Client: The target is a putative pterin-4-alpha-carbinolamine dehydratase from Flavobacteriaceae. Its sequence is: MEKLSSKQIKDQMSSLEGWEFVNDGIETSFEFKNFKEAFTVMTRIAFECEAQNHHPEWSNVYNSLNIRLSTHDAKGVTEKDFTLARSIEKIIESE

My starting binder is an antibody Fv: VH: EVQLLESGGDLIQPGGSLRLSCAASGVTFRKYSNSWVRQAPGKGLEWVSIINRTGYTSYADSVKGRFTISRDNSKNTLYLQMHSLRAEDTAVYYCARLTKRFAMYVWGKGTTVTVSS VL: DIVMTQSPSFLSASVGDRVTITCRASQGITKNFAWYQQKPGKAPKLLIQAVSTLASGVPSRFSGSGSGTEFTLTISSLQPEDFATYYCQQASYPQGTFGQGTKVEIK

Predicted structure:
């Protein structure tokens, strides 16, 4: 899996609202009503991560979920990161 | 370019109801938090309500139980349903799209609600 | 509820003056803090978010600082277009309360 160029990242970011490119990764955050809702959504995301064989660097404190995606082997952002990001947003939309 | 346009402001009697709408273009409302802010004539800004990216809502104490914020993702439209209106609800109502840090980056032009006998 | 108190409420100044507006929170708040400018008949405009980060297109004469309960907006050399009302906001989710405003008028 090849690291995306700066131009490719800019293109993909323009269609992925609510995310930022930071330090060779893409990041976002979500706030839920409570911990139960945050954990439920994390569980749904976890099943999707397993299906795609691609996993986030993420943290959760109470109702707050922070997510960072990057591709370790490529030392940067690849198409795998954007594919998972789009799936995460779809999970949030279906709540 | 992002544009927000409010509508639904009117002259109404105390105890009445109104629904304000905010249509968005150039941005997908669901991807960001959104707020309503109001400004009474000659007064400062007052935060009214927020709906975040996951659909969770919160309200200022002054409007709790009377106002409901909602978002229709299929129409890319934000709403403020107002009930039991009072004279102190008289204001220009702005909708806003928030940044990741909850600052109000994009504002609509406002819609005027007047509550008077 | 966090109360935001601005000082001063009114400020009379001349073009070229250095202007400082202070905003105090009733309890400690996060870096989710913003400043807005509003001209008569217009919607507010974001000047600064995250305490000190200038919004796109905002001139460098504007700066923000502070932490905890006290925050400051500074205009290093006031320009004619800067005569307006300024609002601070604590934006610590889920609430977004504003200060009462500071009107900056021409002397």
């Amino acid at each position: 899996m090849e690291k995306l160029s700066s131009k490719q990242i800019k293109d993909q970011m323009s269609s992925l609202e609510g995310w930022e490119f930071v330090n060779d990764g893409i990041e976002t955050s979500f706030e839920f009503k409570n911990f139960k809702e945050a954990f439920t959504v994390m569980t749904r995301i976890a099943f999707e991560c397993e299906a795609q064989n691609h996993h986030p660097e993420w943290s959760n404190v109470y109702n707050s979920l922070n997510i960072r995606l990057s591709t370790h082997d490529a030392k940067g952002v690849t198409e795998k990161d954007f594919t998972l990001a789009r799936s995460i947003e779809k999970i949030i939309e279906s709540e | 370019e992002v544009q927000l346009l409010e509508s639904g402001g009117d002259l109404i009697q105390p105890g009445g109801s109104l629904r304000l709408s905010c249509a968005a273009s150039g941005v997908t409302f669901r991807k960001y938090s959104n707020s309503w802010v109001r400004q009474a004539p000659g007064k400062g800004l007052e935060w009214v309500s927020i709906i975040n990216r996951t659909g969770y809502t919160s309200y200022a104490d002054s409007v709790k139980g009377r106002f409901t914020i909602s978002r229709d993702n299929s129409k890319n439209t934000l709403y403020l349903q107002m009930h039991s209106l009072r004279a102190e609800d008289t204001a220009v109502y702005y909708c806003a799209r928030l940044t990741k840090r909850f600052a109000m980056y994009v504002w609509g032009k406002g819609t005027t609600v007047t509550v008077s006998s | 509820d966090i109360v935001m108190t601005q000082s001063p409420s009114f400020l009379s100044a001349s073009v070229g003056d250095r202007v400082t507006i202070t905003c105090r929170a009733s309890q400690g708040i996060t870096k989710n803090f913003a400043w807005y400018q509003q001209k008569p008949g217009k919607a507010p405009k974001l000047l600064i978010q995250a305490v000190s980060t200038l919004a796109s297109g905002v001139p460098s004469r504007f700066s923000g600082s502070g932490s905890g309960t006290e925050f400051t907006l500074t205009i290093s050399s006031l320009q004619p277009e800067d005569f307006a009302t300024y609002y601070c906001q604590q934006a610590s989710y889920p609430q977004g309360t504003f200060g009462q405003g500071t009107k900056v008028e021409i002397k």

What is the site like?

Consultant: It spans strands, loops and part of a helix, with many glutamates around a hydrophobic patch of target Phe30, Phe32 and Ile92. The antibody meets it mainly through the heavy-chain loops. Numbering runs sequentially along each chain. All structures and outcomes here are computed, with no experiment behind them.

Client: Is the mutant with heavy Arg53→His and Thr54→Ser predicted to hold onto the target as well as the start?

Consultant: No, it is predicted to hold on far less well. In CDR-H2, heavy Arg53 forms a salt bridge with target Glu89, lies against Phe30, and hydrogen-bonds to target Thr28 and the Ser29 backbone. Heavy Thr54 covers the hydrophobic patch and bonds to the target's Glu31 backbone. The mutant has no reliable pose, and the two swaps' effects cannot be separated.

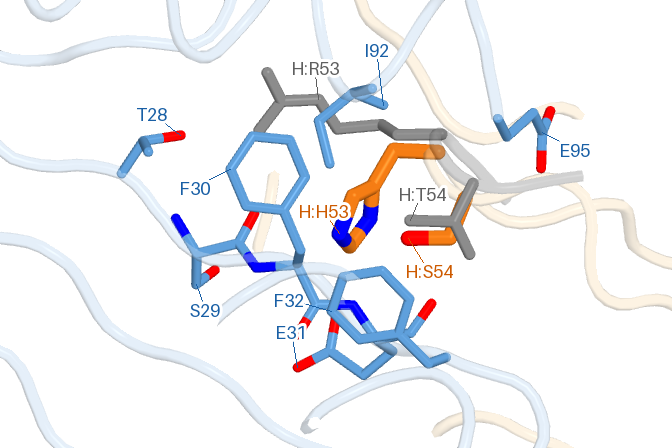
Heavy Arg53→His and Thr54→Ser are overlaid on the earlier pose, with old side chains gray, new ones orange, and target residues including Phe30 and Phe32 blue. These views use one predicted model apiece and draw its polar contacts as dashes; the discussion ignores those that don't recur across predictions.

Client: Is heavy Arg53→Lys with Phe102→Leu likely to gain or lose affinity?

Consultant: It is predicted to lose a great deal. Lysine keeps the charge but lacks arginine's branched, hydrogen-bonding tip, while leucine removes the CDR-H3 ring that rests on target Glu31. No convincing complex emerges, and this pair alone cannot show which swap matters.

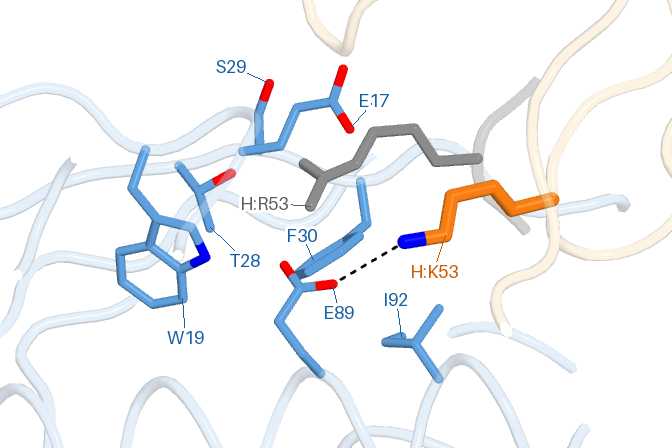
Heavy Arg53→Lys is shown near target Thr28, Phe30 and Glu89.

Client: How does heavy Arg53→Gly affect affinity?

Consultant: Predicted affinity decreases sharply, and the antibody finds no settled position. Glycine removes the whole side chain that reaches target Thr28, Ser29, Phe30 and Glu89. Since it is the only swap, the result suggests that this arginine anchors the interface.

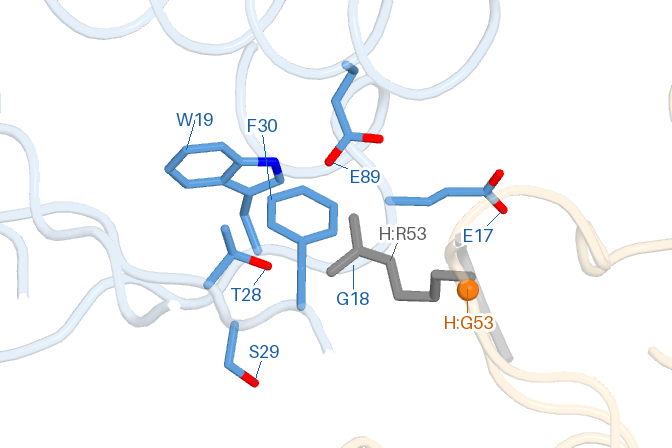
Heavy Arg53→Gly is overlaid on the earlier pose beside target Ser29, Phe30 and Glu89.

Client: Should I prioritize heavy Arg30→Tyr?

Consultant: No, deprioritize it; predicted binding falls steeply. This CDR-H1 arginine pairs with Glu89 and Glu93 on the target helix. The mutant's placement is uncertain, but neutral tyrosine cannot form those salt bridges, which plausibly explains the loss.

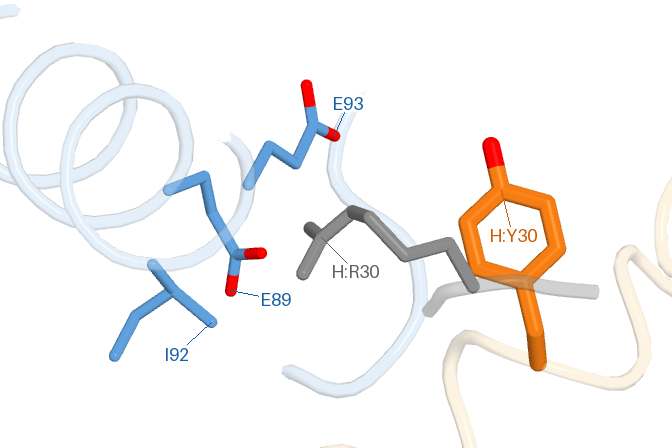
Heavy Arg30→Tyr appears with target Glu89, Ile92 and Glu93.

Client: Any binding penalty from heavy Arg53→Lys alone?

Consultant: Yes, a large predicted penalty, with no dependable pose even though heavy Phe102 stays. Positive charge alone seems insufficient. Arginine's flat guanidinium group can donate hydrogen bonds in several directions while pairing with target Glu89, an arrangement the shorter lysine probably cannot reproduce.

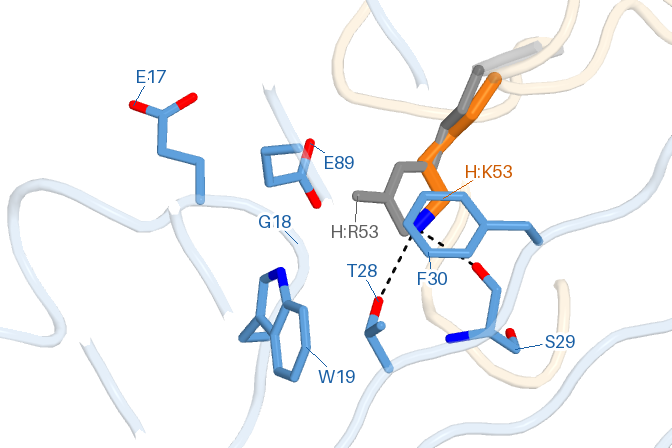
Heavy Arg53→Lys is drawn among target Thr28, Ser29, Phe30 and Glu89.

Client: Does the heavy Asn52→His mutant still hold on as well?

Consultant: Yes, and it is predicted to hold even better. The CDR-H2 asparagine hydrogen-bonds to the backbone of target Glu31, whereas histidine rests against that residue. Heavy Thr54 also gains packing against Glu31, while light Tyr93 loses it. The ring's fit may outweigh the missing bond. This mutant becomes the parent sequence, on which new swaps are made and judged.

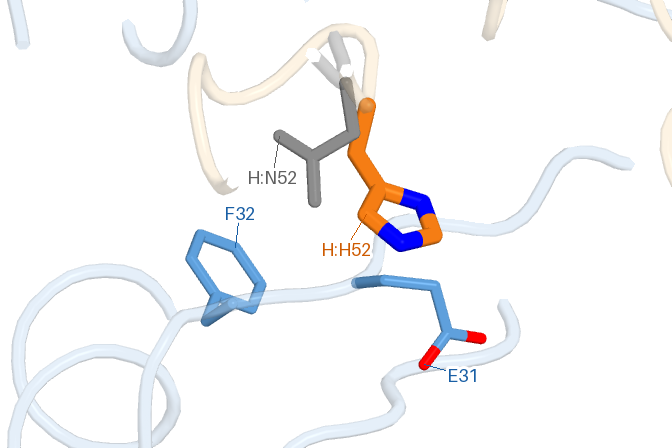
Heavy Asn52→His is shown beside target Glu31 and Phe32.

Client: Would heavy Arg53→Met gain or lose affinity?

Consultant: It is expected to lose heavily. In the parent sequence, the arginine keeps its earlier partners and also touches target Gly18. Methionine offers a long, nonpolar side chain without the charge or hydrogen-bond donors, and yields no trustworthy pose. Filling the space is apparently not enough.

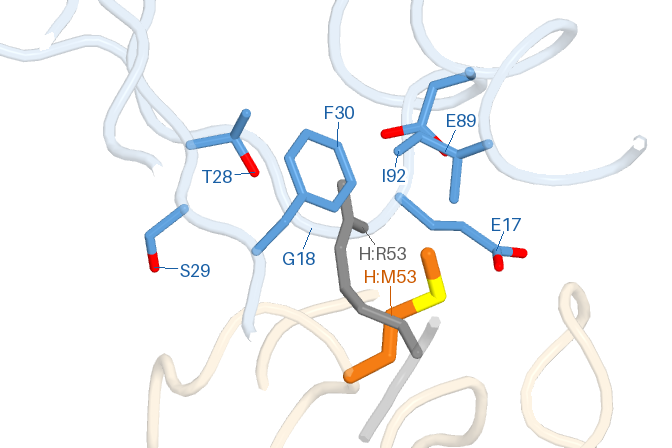
Heavy Arg53→Met appears near target Gly18, Phe30 and Glu89.

Client: Evaluate heavy Thr54→Tyr together with Phe102→His.

Consultant: Computed affinity decreases greatly. The threonine fits against target Phe30, Glu31 and Phe32 and bonds to the Glu31 backbone, so tyrosine may be too bulky there. Histidine also changes the ring that meets Glu31. Without a clear bound arrangement, neither swap can take the blame alone.

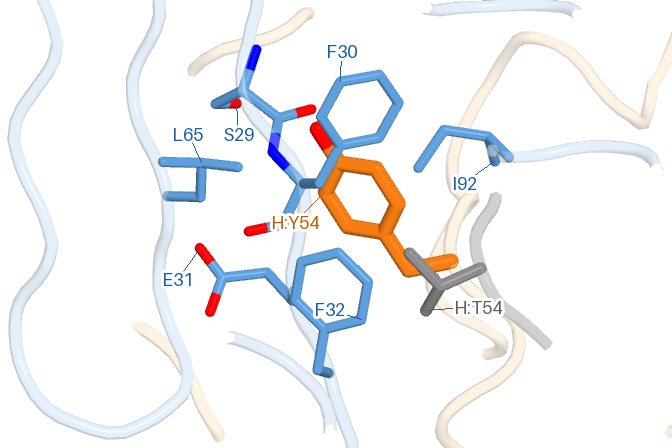
Heavy Thr54→Tyr is overlaid on the earlier pose by target Phe30, Phe32 and Ile92.

Client: Should heavy Lys100→Ile be a priority?

Consultant: Yes, prioritize it; predicted binding rises substantially. The CDR-H3 lysine lies across target Glu20, Glu27, Thr28 and Ser29, forming a salt bridge with Glu27. Isoleucine gives up that bridge but still nestles against Glu20, Glu27 and Thr28. Its backbone keeps a hydrogen bond to Ser29 and adds one to Glu20. Meanwhile, heavy Arg53 trades its bond to the target's Ser29 backbone for one to the Gly18 backbone.

A compact, branched side chain may seat the loop better on these strands, despite their negative charge. This swap joins heavy His52 in the parent sequence.

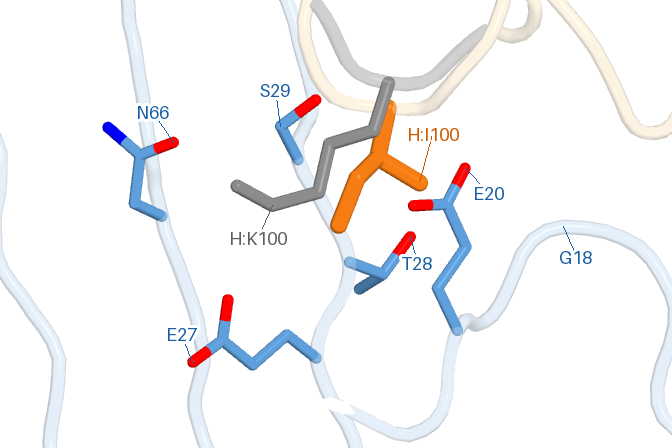
Heavy Lys100→Ile is shown against target Glu20, Glu27, Thr28 and Ser29.

Client: Any penalty from heavy Tyr56→Lys with Ile100→Tyr?

Consultant: Yes, a severe predicted penalty, and no credible pose. Heavy Tyr56 in CDR-H2 lies along target Glu31, Phe32 and Lys33. Lysine removes that aromatic surface and could repel Lys33, while tyrosine at heavy 100 could crowd the strands where isoleucine fits. Either or both may be responsible.

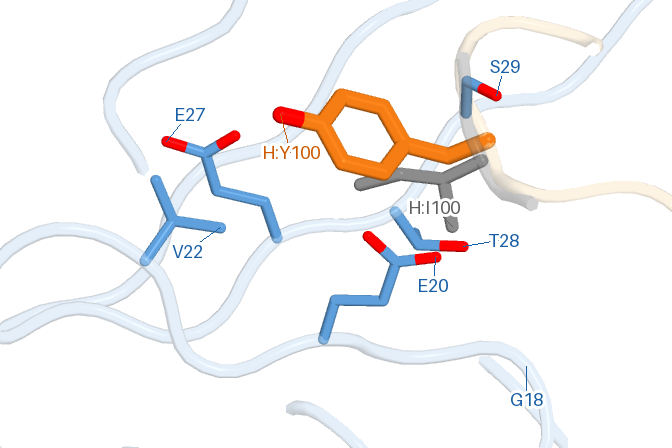
Heavy Ile100→Tyr is overlaid on the earlier pose near target Glu20, Glu27 and Thr28.

Client: With light Ser92→Thr and Tyr93→Gly, does the antibody hold on as well as before?

Consultant: Yes, about as well, by prediction. Neither CDR-L3 position has a lasting target contact before or after, which probably explains why even losing a ring makes little difference. The parent sequence stays as it is.

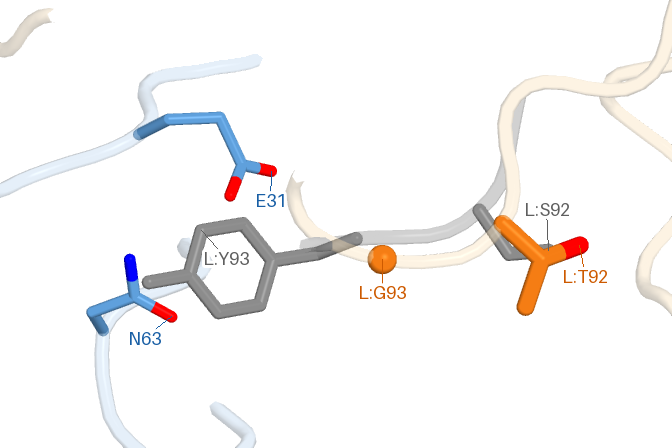
Light Ser92→Thr and Tyr93→Gly appear with target Glu31 and Asn63.

Client: Is heavy Tyr32→Met likely to gain or lose affinity?

Consultant: The prediction is a loss. The CDR-H1 tyrosine covers target Glu17 and Gly18, but methionine touches only Gly18. A new salt bridge between heavy Arg97 and target Glu17 does not make up the difference, suggesting that a broad ring suits this target loop better than a flexible chain.

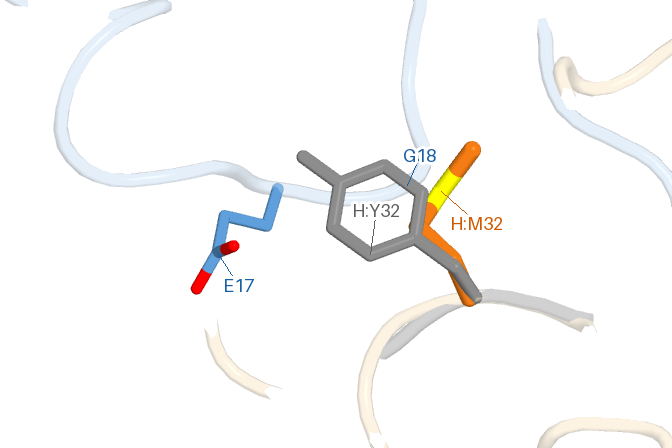
Heavy Tyr32→Met is shown beside target Glu17 and Gly18.

Client: What do heavy Phe29→Leu and Ser33→Asp together do to affinity?

Consultant: Modelled affinity increases. Neither CDR-H1 position steadily touches the target, before or after, though heavy Arg53 gains packing against target Gly18. An indirect adjustment of the loops is possible, but the contacts do not establish a cause or single out either swap. Both enter the parent sequence.

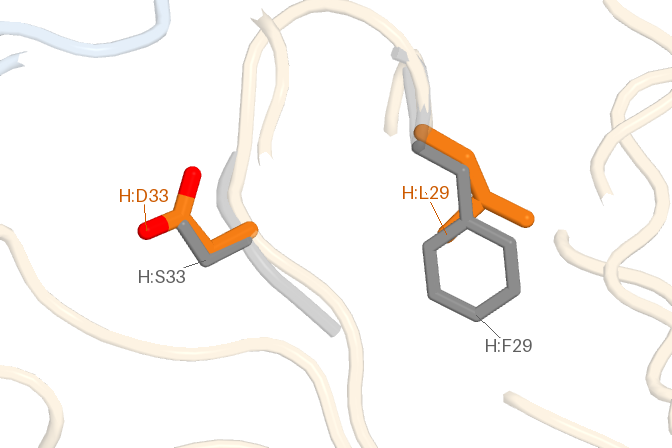
Heavy Phe29→Leu and Ser33→Asp are shown with no target residue close enough to draw.

Client: Should I prioritize light Tyr93→Gly by itself?

Consultant: There is no particular reason to; predicted binding is essentially unchanged. Neither tyrosine nor glycine consistently reaches the target here, in keeping with the earlier light-chain pair. The swap is not carried forward.

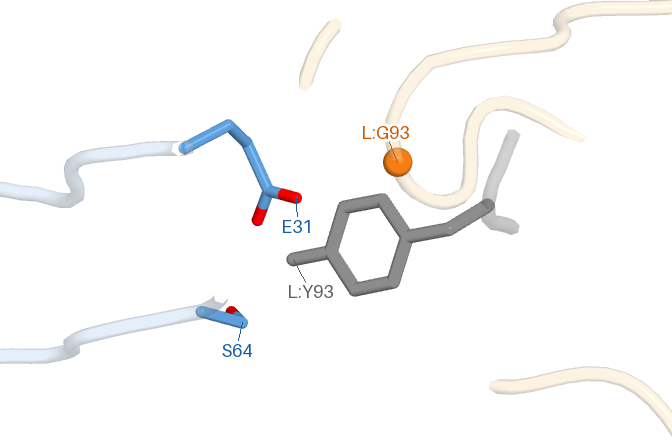
Light Tyr93→Gly is drawn with target Glu31 and Ser64.

Client: Any binding penalty from heavy Arg101→Lys?

Consultant: None is predicted, and no bonus either. The CDR-H3 arginine forms a salt bridge with target Glu27, which lysine only grazes. That bridge seems to contribute little overall, so the same swap can be harmless here and costly at heavy 53. The parent sequence keeps arginine.

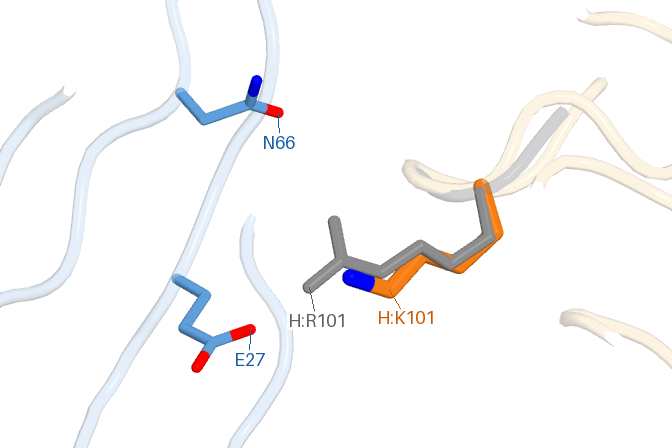
Heavy Arg101→Lys appears near target Glu27 and Asn66.

Client: Does the heavy Thr54→Gln mutant hold on as well as the parent sequence?

Consultant: No, it is predicted to hold on less well. Glutamine touches target Phe32 and Ile92, but loses threonine's packing with Phe30 and Glu31 and its bond to the Glu31 backbone. Heavy Arg53 also loses its packing against target Gly18. The longer side chain probably cannot place its polar group where threonine's hydroxyl sits.

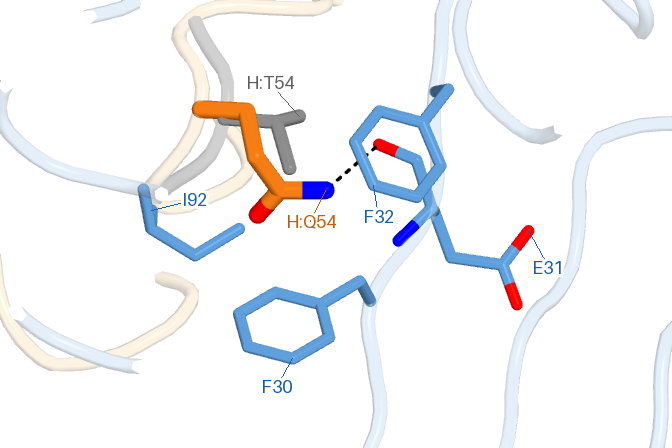
Heavy Thr54→Gln is shown with target Phe30, Glu31, Phe32 and Ile92.

Client: Which design comes out best overall?

Consultant: The one carrying heavy Phe29→Leu, Ser33→Asp, Asn52→His and Lys100→Ile, with the light chain unchanged. It is predicted to bind far better than the start, with a confidently modelled interface. Its sequence is: VH: EVQLLESGGDLIQPGGSLRLSCAASGVTLRKYDNSWVRQAPGKGLEWVSIIHRTGYTSYADSVKGRFTISRDNSKNTLYLQMHSLRAEDTAVYYCARLTIRFAMYVWGKGTTVTVSS VL: DIVMTQSPSFLSASVGDRVTITCRASQGITKNFAWYQQKPGKAPKLLIQAVSTLASGVPSRFSGSGSGTEFTLTISSLQPEDFATYYCQQASYPQGTFGQGTKVEIK

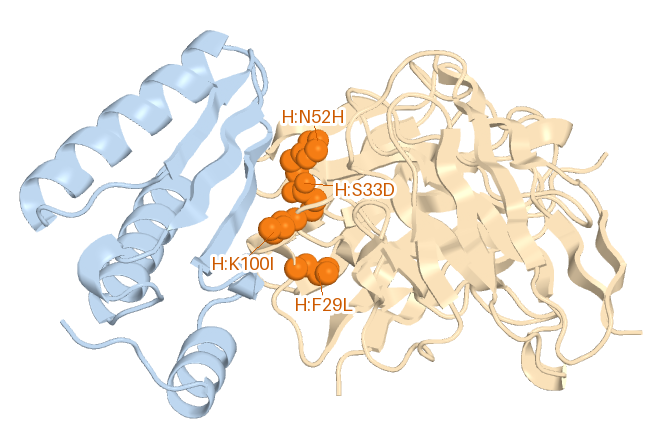
The whole final complex shows the target in pale blue and the binder in pale orange, with side chains that differ from the start as orange spheres.

Client: So what does this target want from a binder?

Consultant: The predictions favor arginine at heavy 53, linking target Gly18, Thr28, Phe30 and Glu89, and positive charge facing the acidic helix, as heavy Arg30 provides. Heavy Lys31 also pairs with that helix, though no swap tests it. Along target Phe30 to Phe32, they favor histidine at heavy 52 and a compact, hydrogen-bonding threonine at heavy 54. They prefer tyrosine at heavy 32 over target Glu17 and Gly18, and isoleucine at heavy 100 against the strands. Heavy Leu29 and Asp33 are favored as a pair. The rings of heavy Tyr56 and Phe102 are sensible to keep, although neither is changed alone.

Light 92 and 93 tolerate the swaps tried, and heavy 101 accepts lysine. The predictions argue against replacing heavy Arg53, even with lysine, trading heavy Arg30 for a neutral ring, lengthening heavy Thr54, or removing the ring of heavy Tyr32. Even on this acidic surface, some salt bridges appear dispensable: near target Glu27, the predictions favor close fit and backbone hydrogen bonds over charge.